# Substitutions in a nanobody directed at an archease domain

A glutamine on a helix of the target stood out in this binding site: in the starting model, the nanobody's CDR1 and CDR2 loops both hydrogen-bonded to it and laid aromatic rings against it. The target was an archease domain-containing protein from the Terrabacteria group, and the sequence used may represent just one domain of it.

Target sequence: MPETREILGFEEIEHTADWAYRVWGSNLEELFIRAAQGLYYLAGAKLGEGESIEREIEVRGIDAESLLVATLNELLHLHDQENLAVETLNILLFEPTRMEAKLSLKPVQEWIKDIKAATYHNIAIKPTEEGLEVTLVLDV

Starting nanobody (VHH, 116 residues): QVQLVESGGGLVQPGGRLRLSCAASGFNYLYFVMQWYRQSPGTERELVAAIDLFSGFTDYGDSVKGRFTISRDNAKTTVYLEMNSLKPEDTATYYCSAYDGGKTYWGRGTQVTVSS

Modelled complex:
Amino acid sequence: MPETREILGFEEIEHTADWAYRVWGSNLEELFIRAAQGLYYLAGAKLGEGESIEREIEVRGIDAESLLVATLNELLHLHDQENLAVETLNILLFEPTRMEAKLSLKPVQEWIKDIKAATYHNIAIKPTEEGLEVTLVLDV
Amino acid sequence: QVQLVESGGGLVQPGGRLRLSCAASGFNYLYFVMQWYRQSPGTERELVAAIDLFSGFTDYGDSVKGRFTISRDNAKTTVYLEMNSLKPEDTATYYCSAYDGGKTYWGRGTQVTVSS
Repeated sequence: MPETREILGFEEIEHTADWAYRVWGSNLEELFIRAAQGLYYLAGAKLGEGESIEREIEVRGIDAESLLVATLNELLHLHDQENLAVETLNILLFEPTRMEAKLSLKPVQEWIKDIKAATYHNIAIKPTEEGLEVTLVLDV
Repeated sequence: QVQLVESGGGLVQPGGRLRLSCAASGFNYLYFVMQWYRQSPGTERELVAAIDLFSGFTDYGDSVKGRFTISRDNAKTTVYLEMNSLKPEDTATYYCSAYDGGKTYWGRGTQVTVSS
């Protein structure tokens, strides 16, 4: 069977020093969700057993790009500080300078490659024929 | 270990409807994709539908677009295929499949027969 990576909405990009990945979606909400999944894919994240922990987060920024970076860094913080990862990301509010989401979280069973941060390096959300696309650069 | 068990197949008249289920266990990746394939005797397996369990996003084979819907339950442990407007050419063994970023897993299949 051919790979089904096309439905995932992201792909890793080879870089000389840091990791990068491309994300695409039909709108900003899809883009954010797929960016979050791509982050976990690159980290090799596996959820553990147990009941979900519910949490709401708010991220602020000056534009969609800064909201995206702040969202990804919040997810990295949850792993680094609490050993949690997002099972479900439900965006409750999406404004030009503010995003609120409800997270369903579970303990991390495995995390193979450390990621220090999502960066602002050359970040630009660009229109495409089918929606939006962005390239994200990770500091490892 | 990932285990996949299909159910819900059967005999149905043209224009009818069925719902297939795939009970999945043993998966814990955040990028797990569930799929339905089908195969008639003498043919290769063809992709029918896929759903990404993290995002909920779906994709469909051209021959079933608009007629079939793939979905998941809230716990992401069961995936469904709602089949509407069934045609004789939909007759096949339907297989649940899962992709975890490295390996592909297969269920045993469930038979769907569309006949008068």

All structures, and every judgment that a change helped, harmed or preserved binding, were computed rather than measured. Numbering ran sequentially along each chain, without an antibody scheme.

The glutamine was target Gln37. Binder Leu30, Tyr31, Asp52 and Phe54 gathered around it, while binder Asn28 and Tyr29 met a target loop bearing Lys46. Each variant was made from, and compared with, the best design so far, called the parent sequence.

## p.Tyr29Ser

In the binder's CDR1, p.Tyr29Ser was predicted to strengthen binding to the target. The tyrosine had rested against target Lys46, whereas serine only grazed that residue and Ala45. Elsewhere, binder Gln35 and Lys76 gained hydrogen bonds to target Thr4 and Thr88, respectively, and binder Tyr99 met target Arg5. Removing a bulky ring may have let the rest of the interface settle more comfortably. Ser29 entered the parent sequence.

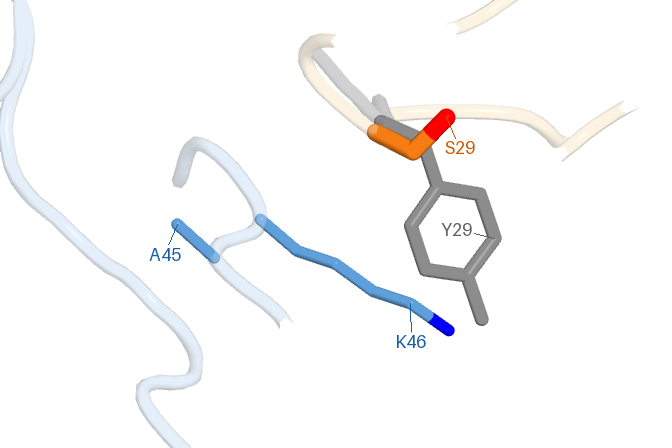
The binder's p.Tyr29Ser substitution beside target Ala45 and Lys46, with the old side chain in gray, the new one in orange and target residues in blue. Here and below, any dashes link polar atoms that lie close in one sampled model; the text goes by what most predictions agree on, which may be fewer bonds.

## p.Tyr31Ser

Swapping in p.Tyr31Ser left the nanobody a weaker predicted binder. This CDR1 tyrosine had spanned Gln37, Tyr40 and Tyr41 on the target helix, and serine reached only Tyr41. Serine retained a hydroxyl but offered no broad ring to lay against the target's tyrosines. That loss probably outweighed new contacts elsewhere, such as binder Asp59 against target Pro2. Tyr31 was retained.

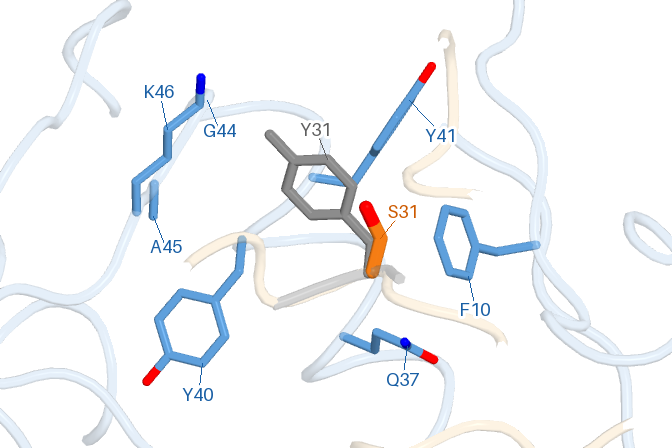
Binder p.Tyr31Ser among target residues including Gln37, Tyr40 and Tyr41.

## p.Ser29Asp

The computed verdict on p.Ser29Asp was reduced binding. Where serine had lightly brushed the target loop, aspartate placed a negative charge near target Glu87. Neighboring binder Asn28 also exchanged its hydrogen bonding with the backbone of target Leu47 for a bond to that of Ala45. Repulsion between the carboxylates was a plausible cause, suggesting that position 29 suited a residue both small and uncharged. Ser29 stayed.

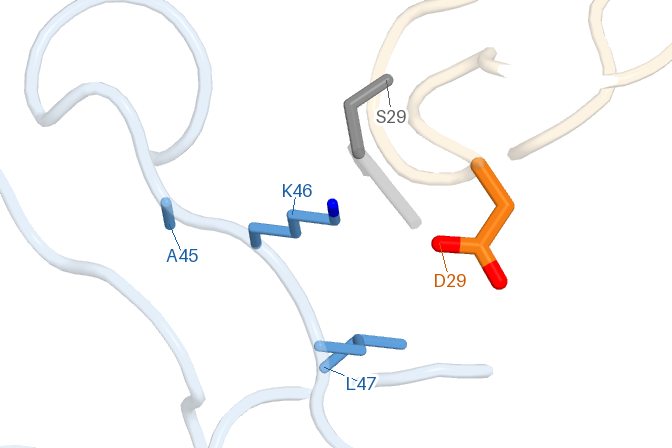
Binder p.Ser29Asp next to target Ala45, Lys46 and Leu47.

## p.Gly101Tyr

Modelled engagement of the target waned in the p.Gly101Tyr variant. Glycine in CDR3 had scarcely reached target Tyr41, and the new ring lay against it. However, binder Lys76 lost its hydrogen bond to target Thr88, and binder Tyr99 parted from target Arg5. Making room for the ring may have cost more than the aromatic contact returned. The parent sequence kept Gly101.

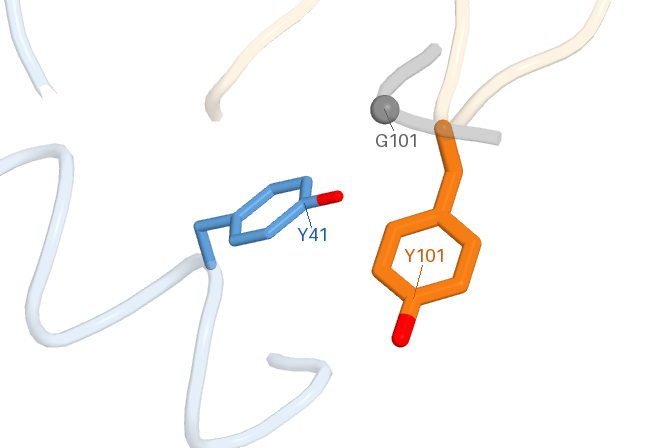
Binder p.Gly101Tyr with target Tyr41.

## p.Leu30Ile

Against this target, p.Leu30Ile was predicted to be unfavorable. The CDR1 leucine had nestled against target Tyr40 and Leu47 while its backbone hydrogen-bonded to target Gln37. Isoleucine preserved these interactions and added target Ala45, but binder Asn28 lost a hydrogen bond to the backbone of target Leu47. Branching closer to the main chain may have disturbed the loop's fit, even with size and hydrophobicity conserved. Leu30 remained.

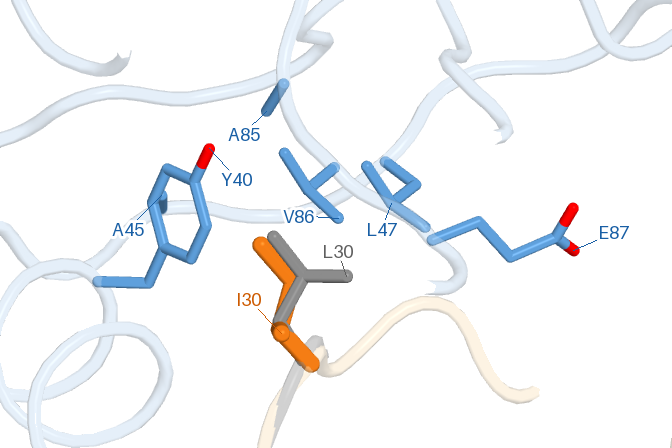
Binder p.Leu30Ile amid target residues including Tyr40, Ala45 and Leu47.

## p.Phe54Trp

In the binder's CDR2, p.Phe54Trp strengthened predicted binding. Phenylalanine had lain along target Ile33, Ala36, Gln37 and Tyr40. Tryptophan held on to Ile33 and Gln37, extended to Val86 and Leu89 on a target strand, and hydrogen-bonded to the backbone of target Val86 and Glu87. Binder Tyr31 also gained a hydrogen bond to the backbone of target Ala45, although binder Lys76 lost its bonds to the strand.

The indole offered a larger surface and an NH donor that phenylalanine lacked, a combination that probably suited a site lined by both hydrophobic side chains and backbone carbonyls. Trp54 joined Ser29 in the parent sequence.

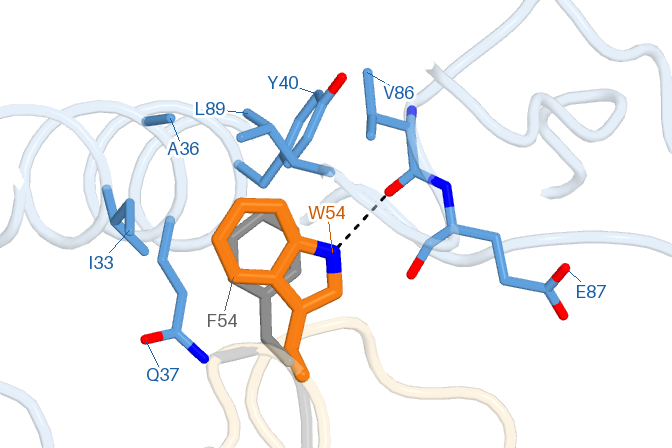
Binder p.Phe54Trp with target Ile33, Ala36, Gln37, Tyr40, Val86, Glu87 and Leu89.

## p.Phe57Ser

Introducing p.Phe57Ser gave a nanobody expected to bind more weakly. The CDR2 phenylalanine had covered target Glu30, Ile33 and Arg34, and serine replaced that coverage with a hydrogen bond to Arg34. Despite their charged tips, the glutamate and arginine offered hydrocarbon stretches on which a ring could rest. A hydrogen bond competing with water was apparently a poor exchange, and Phe57 was kept.

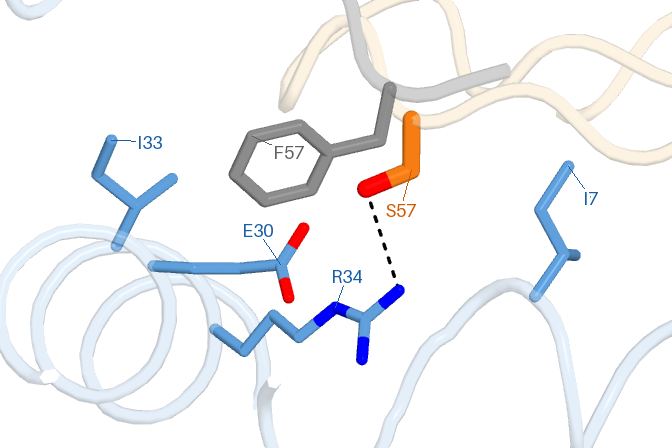
Binder p.Phe57Ser near target Ile7, Glu30, Ile33 and Arg34.

## p.Tyr31Arg

For p.Tyr31Arg, the prediction was reduced binding. Arginine touched only target Tyr41, giving up the tyrosine's contacts with target Gln37 and Tyr40 and its hydrogen bond to the Ala45 backbone. A long side chain thus reproduced the contact pattern of the short serine, suggesting that ring shape mattered more than reach. Tyr31 stayed in place.

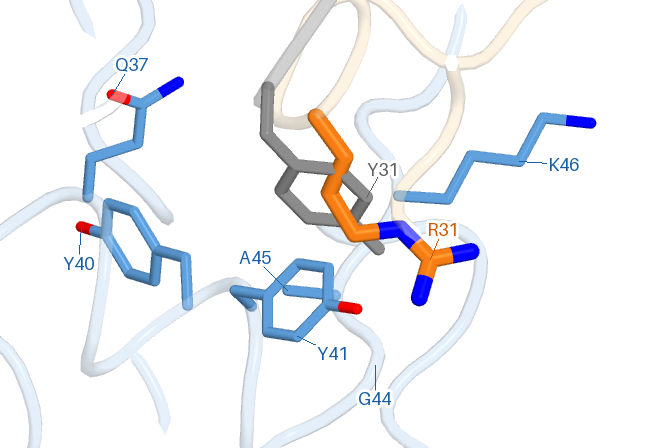
Binder p.Tyr31Arg with target Gln37, Tyr40, Tyr41, Gly44, Ala45 and Lys46.

## p.Leu30Tyr

Predicted engagement of the target declined with p.Leu30Tyr. Tyrosine kept the leucine's partners, added target Tyr41 and hydrogen-bonded to the backbone of target Val86. Its neighbors fared less well: binder Tyr31 came away from target Gln37 and Tyr40, and binder Asn28 from target Lys46. The larger residue seemed to gain its contacts by crowding the rest of CDR1. The substitution was not carried forward.

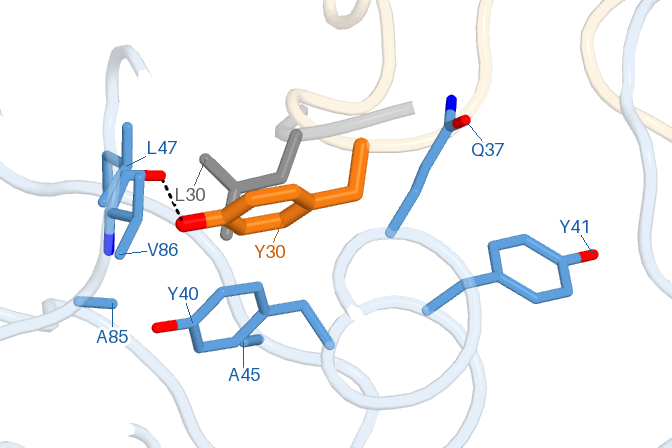
Binder p.Leu30Tyr among target residues including Tyr40, Tyr41, Leu47 and Val86.

## p.Tyr31Pro

The p.Tyr31Pro substitution was computed to be strongly unfavorable. Proline made no lasting contact with the helix or loop that tyrosine had touched, and the nanobody shifted on the target. Binder Leu30 lost both its backbone hydrogen bond to target Gln37 and its contact with Tyr40, while binder Phe32 came against Gln37. Besides removing the aromatic ring, proline restricted the backbone and eliminated its NH, which probably distorted CDR1. The parent sequence was unchanged.

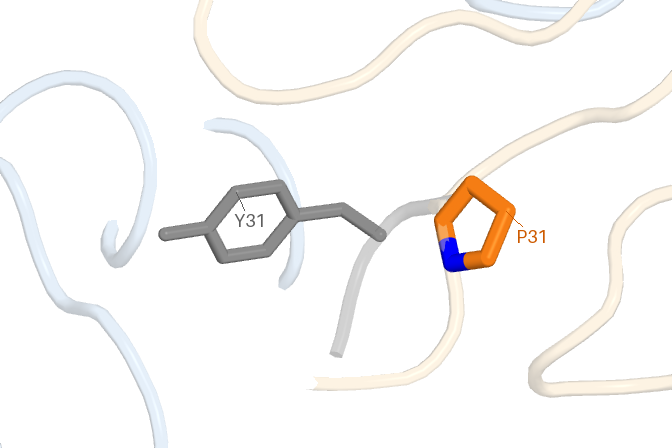
Binder p.Tyr31Pro, with the old binder superimposed on the new pose and no target residue near enough to draw.

## p.Phe57Trp

Placing p.Phe57Trp in the binder weakened its modelled binding. Tryptophan covered target Glu30, Ile33 and Arg34 just as phenylalanine had, so the larger ring found no new partner. In CDR1, binder Tyr31 lost its hydrogen bond to the backbone of target Ala45. That loss may have contributed, but the contacts at position 57 did not explain the result. Phe57 was retained.

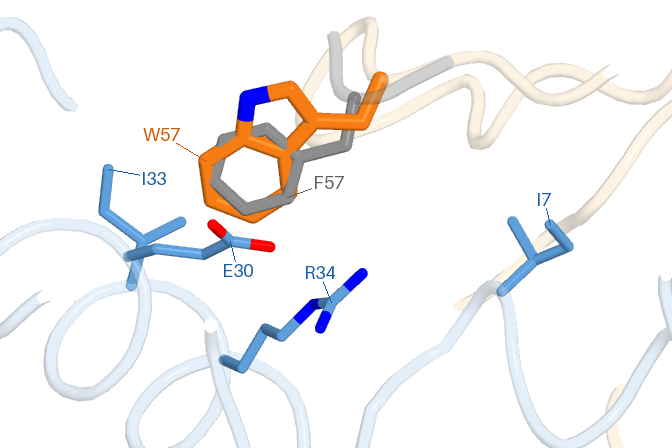
Binder p.Phe57Trp alongside target Ile7, Glu30, Ile33 and Arg34.

## p.Leu30Ala

Swapping in p.Leu30Ala left a far weaker predicted binder. Alanine still touched target Leu47 but lost Tyr40 and Ala45, along with the backbone hydrogen bond to target Gln37. Binder Tyr31 also separated from target Tyr40. Because shortening a side chain had undone a main-chain interaction, leucine appeared to anchor this stretch of CDR1. It remained in the parent sequence.

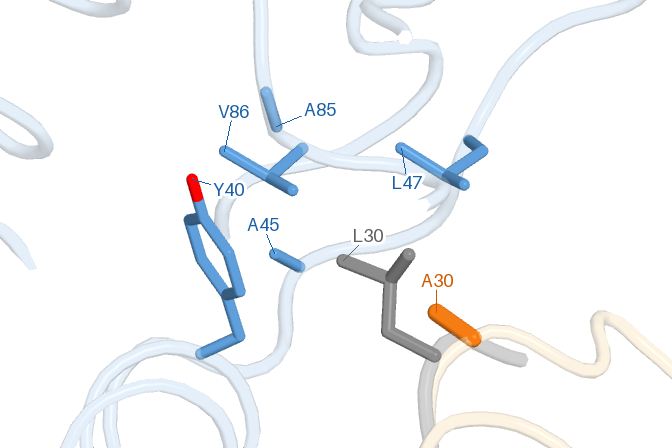
Binder p.Leu30Ala with target Tyr40, Ala45, Leu47, Ala85 and Val86.

## p.Phe32Ile

The computed verdict on p.Phe32Ile was improved binding. Neither residue at this CDR1 position touched the target consistently. Nearby, binder Tyr31 gained contact with target Gly44, while binder Leu30 left target Ala45 and the backbone of binder Gly101 lost a hydrogen bond to target Tyr41. These mixed changes did not account for the gain, although an indirect effect on loop shape was possible. Ile32 was carried forward with Ser29 and Trp54.

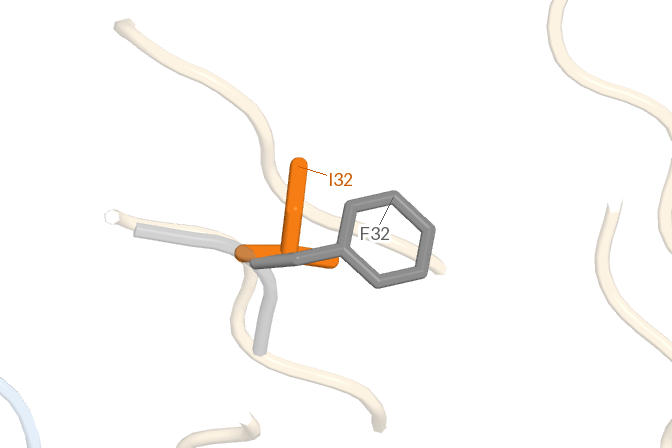
Binder p.Phe32Ile, with no target residue close enough to be shown.

## p.Leu30Met

The p.Leu30Met variant was predicted to engage the target less well. Methionine preserved the leucine's interactions and also reached target Ala45 and Lys46. Binder Asn28, however, lost its hydrogen bonds to target Gln109 and the Leu47 backbone, bonding to the Ala45 backbone instead. As with isoleucine and tyrosine, added contact at position 30 came with losses at Asn28, suggesting that leucine's shape best accommodated its neighbors. Leu30 was kept.

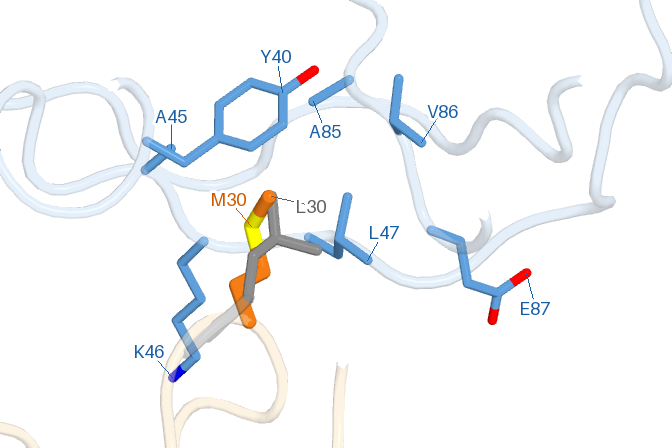
Binder p.Leu30Met amid target residues including Tyr40, Ala45, Lys46 and Leu47.

## p.Gly101Ala

Against the target, p.Gly101Ala had essentially no predicted effect. Alanine, like glycine, only skimmed target Tyr41. This CDR3 position seemed to tolerate a methyl group more readily than the earlier tyrosine ring, but gained nothing from it. The parent sequence kept glycine.

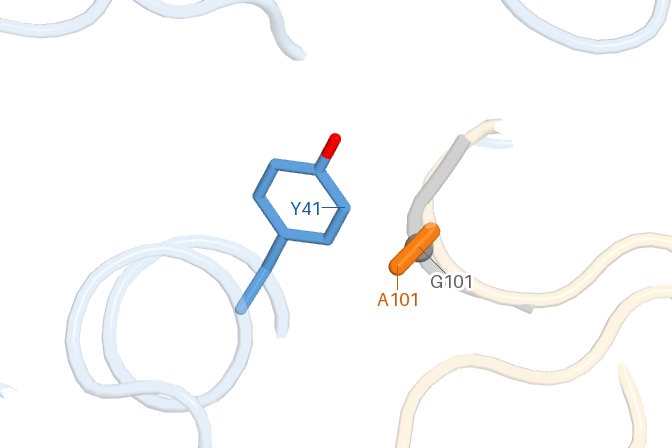
Binder p.Gly101Ala beside target Tyr41.

## The resulting design

The best design combined p.Tyr29Ser, p.Phe32Ile and p.Phe54Trp. It was predicted to bind far better than the starting nanobody, and its interface was modelled with confidence.

Final sequence: QVQLVESGGGLVQPGGRLRLSCAASGFNSLYIVMQWYRQSPGTERELVAAIDLWSGFTDYGDSVKGRFTISRDNAKTTVYLEMNSLKPEDTATYYCSAYDGGKTYWGRGTQVTVSS

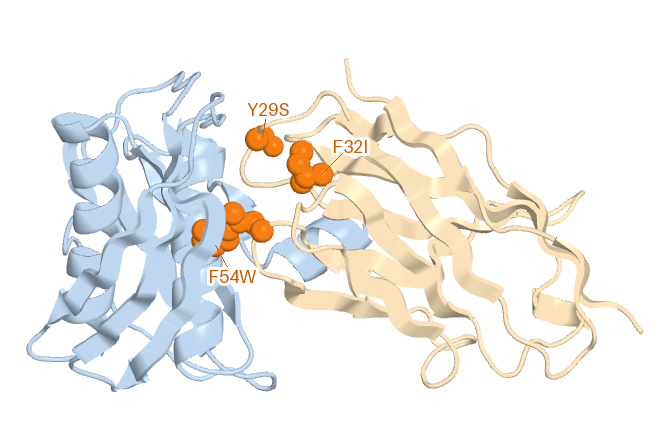
The whole final complex, with the target in pale blue, the binder in pale orange and side chains differing from the start as orange spheres.

## What the target asked of a binder

The predictions favored an interface carried by CDR1 and CDR2 around target Gln37 and Tyr40. Among the residues tried, the binder did best with leucine anchoring position 30, tyrosine at 31 spanning helix and loop, tryptophan at 54 bridging helix and strand, and phenylalanine at 57. Binder Asn28 and Asp52 supplied hydrogen bonds, and Val33 and Tyr99 met the target's N-terminal helix, though none of these was varied.

At the margins, the predictions favored small, neutral side chains at binder positions 29 and 101, and isoleucine over phenylalanine at 32. They disfavored a negative charge near target Glu87, removal of the rings at 31 or 57, and extra bulk at 30 or 57. The heaviest predicted penalties came from trimming Leu30 to alanine and placing proline at 31.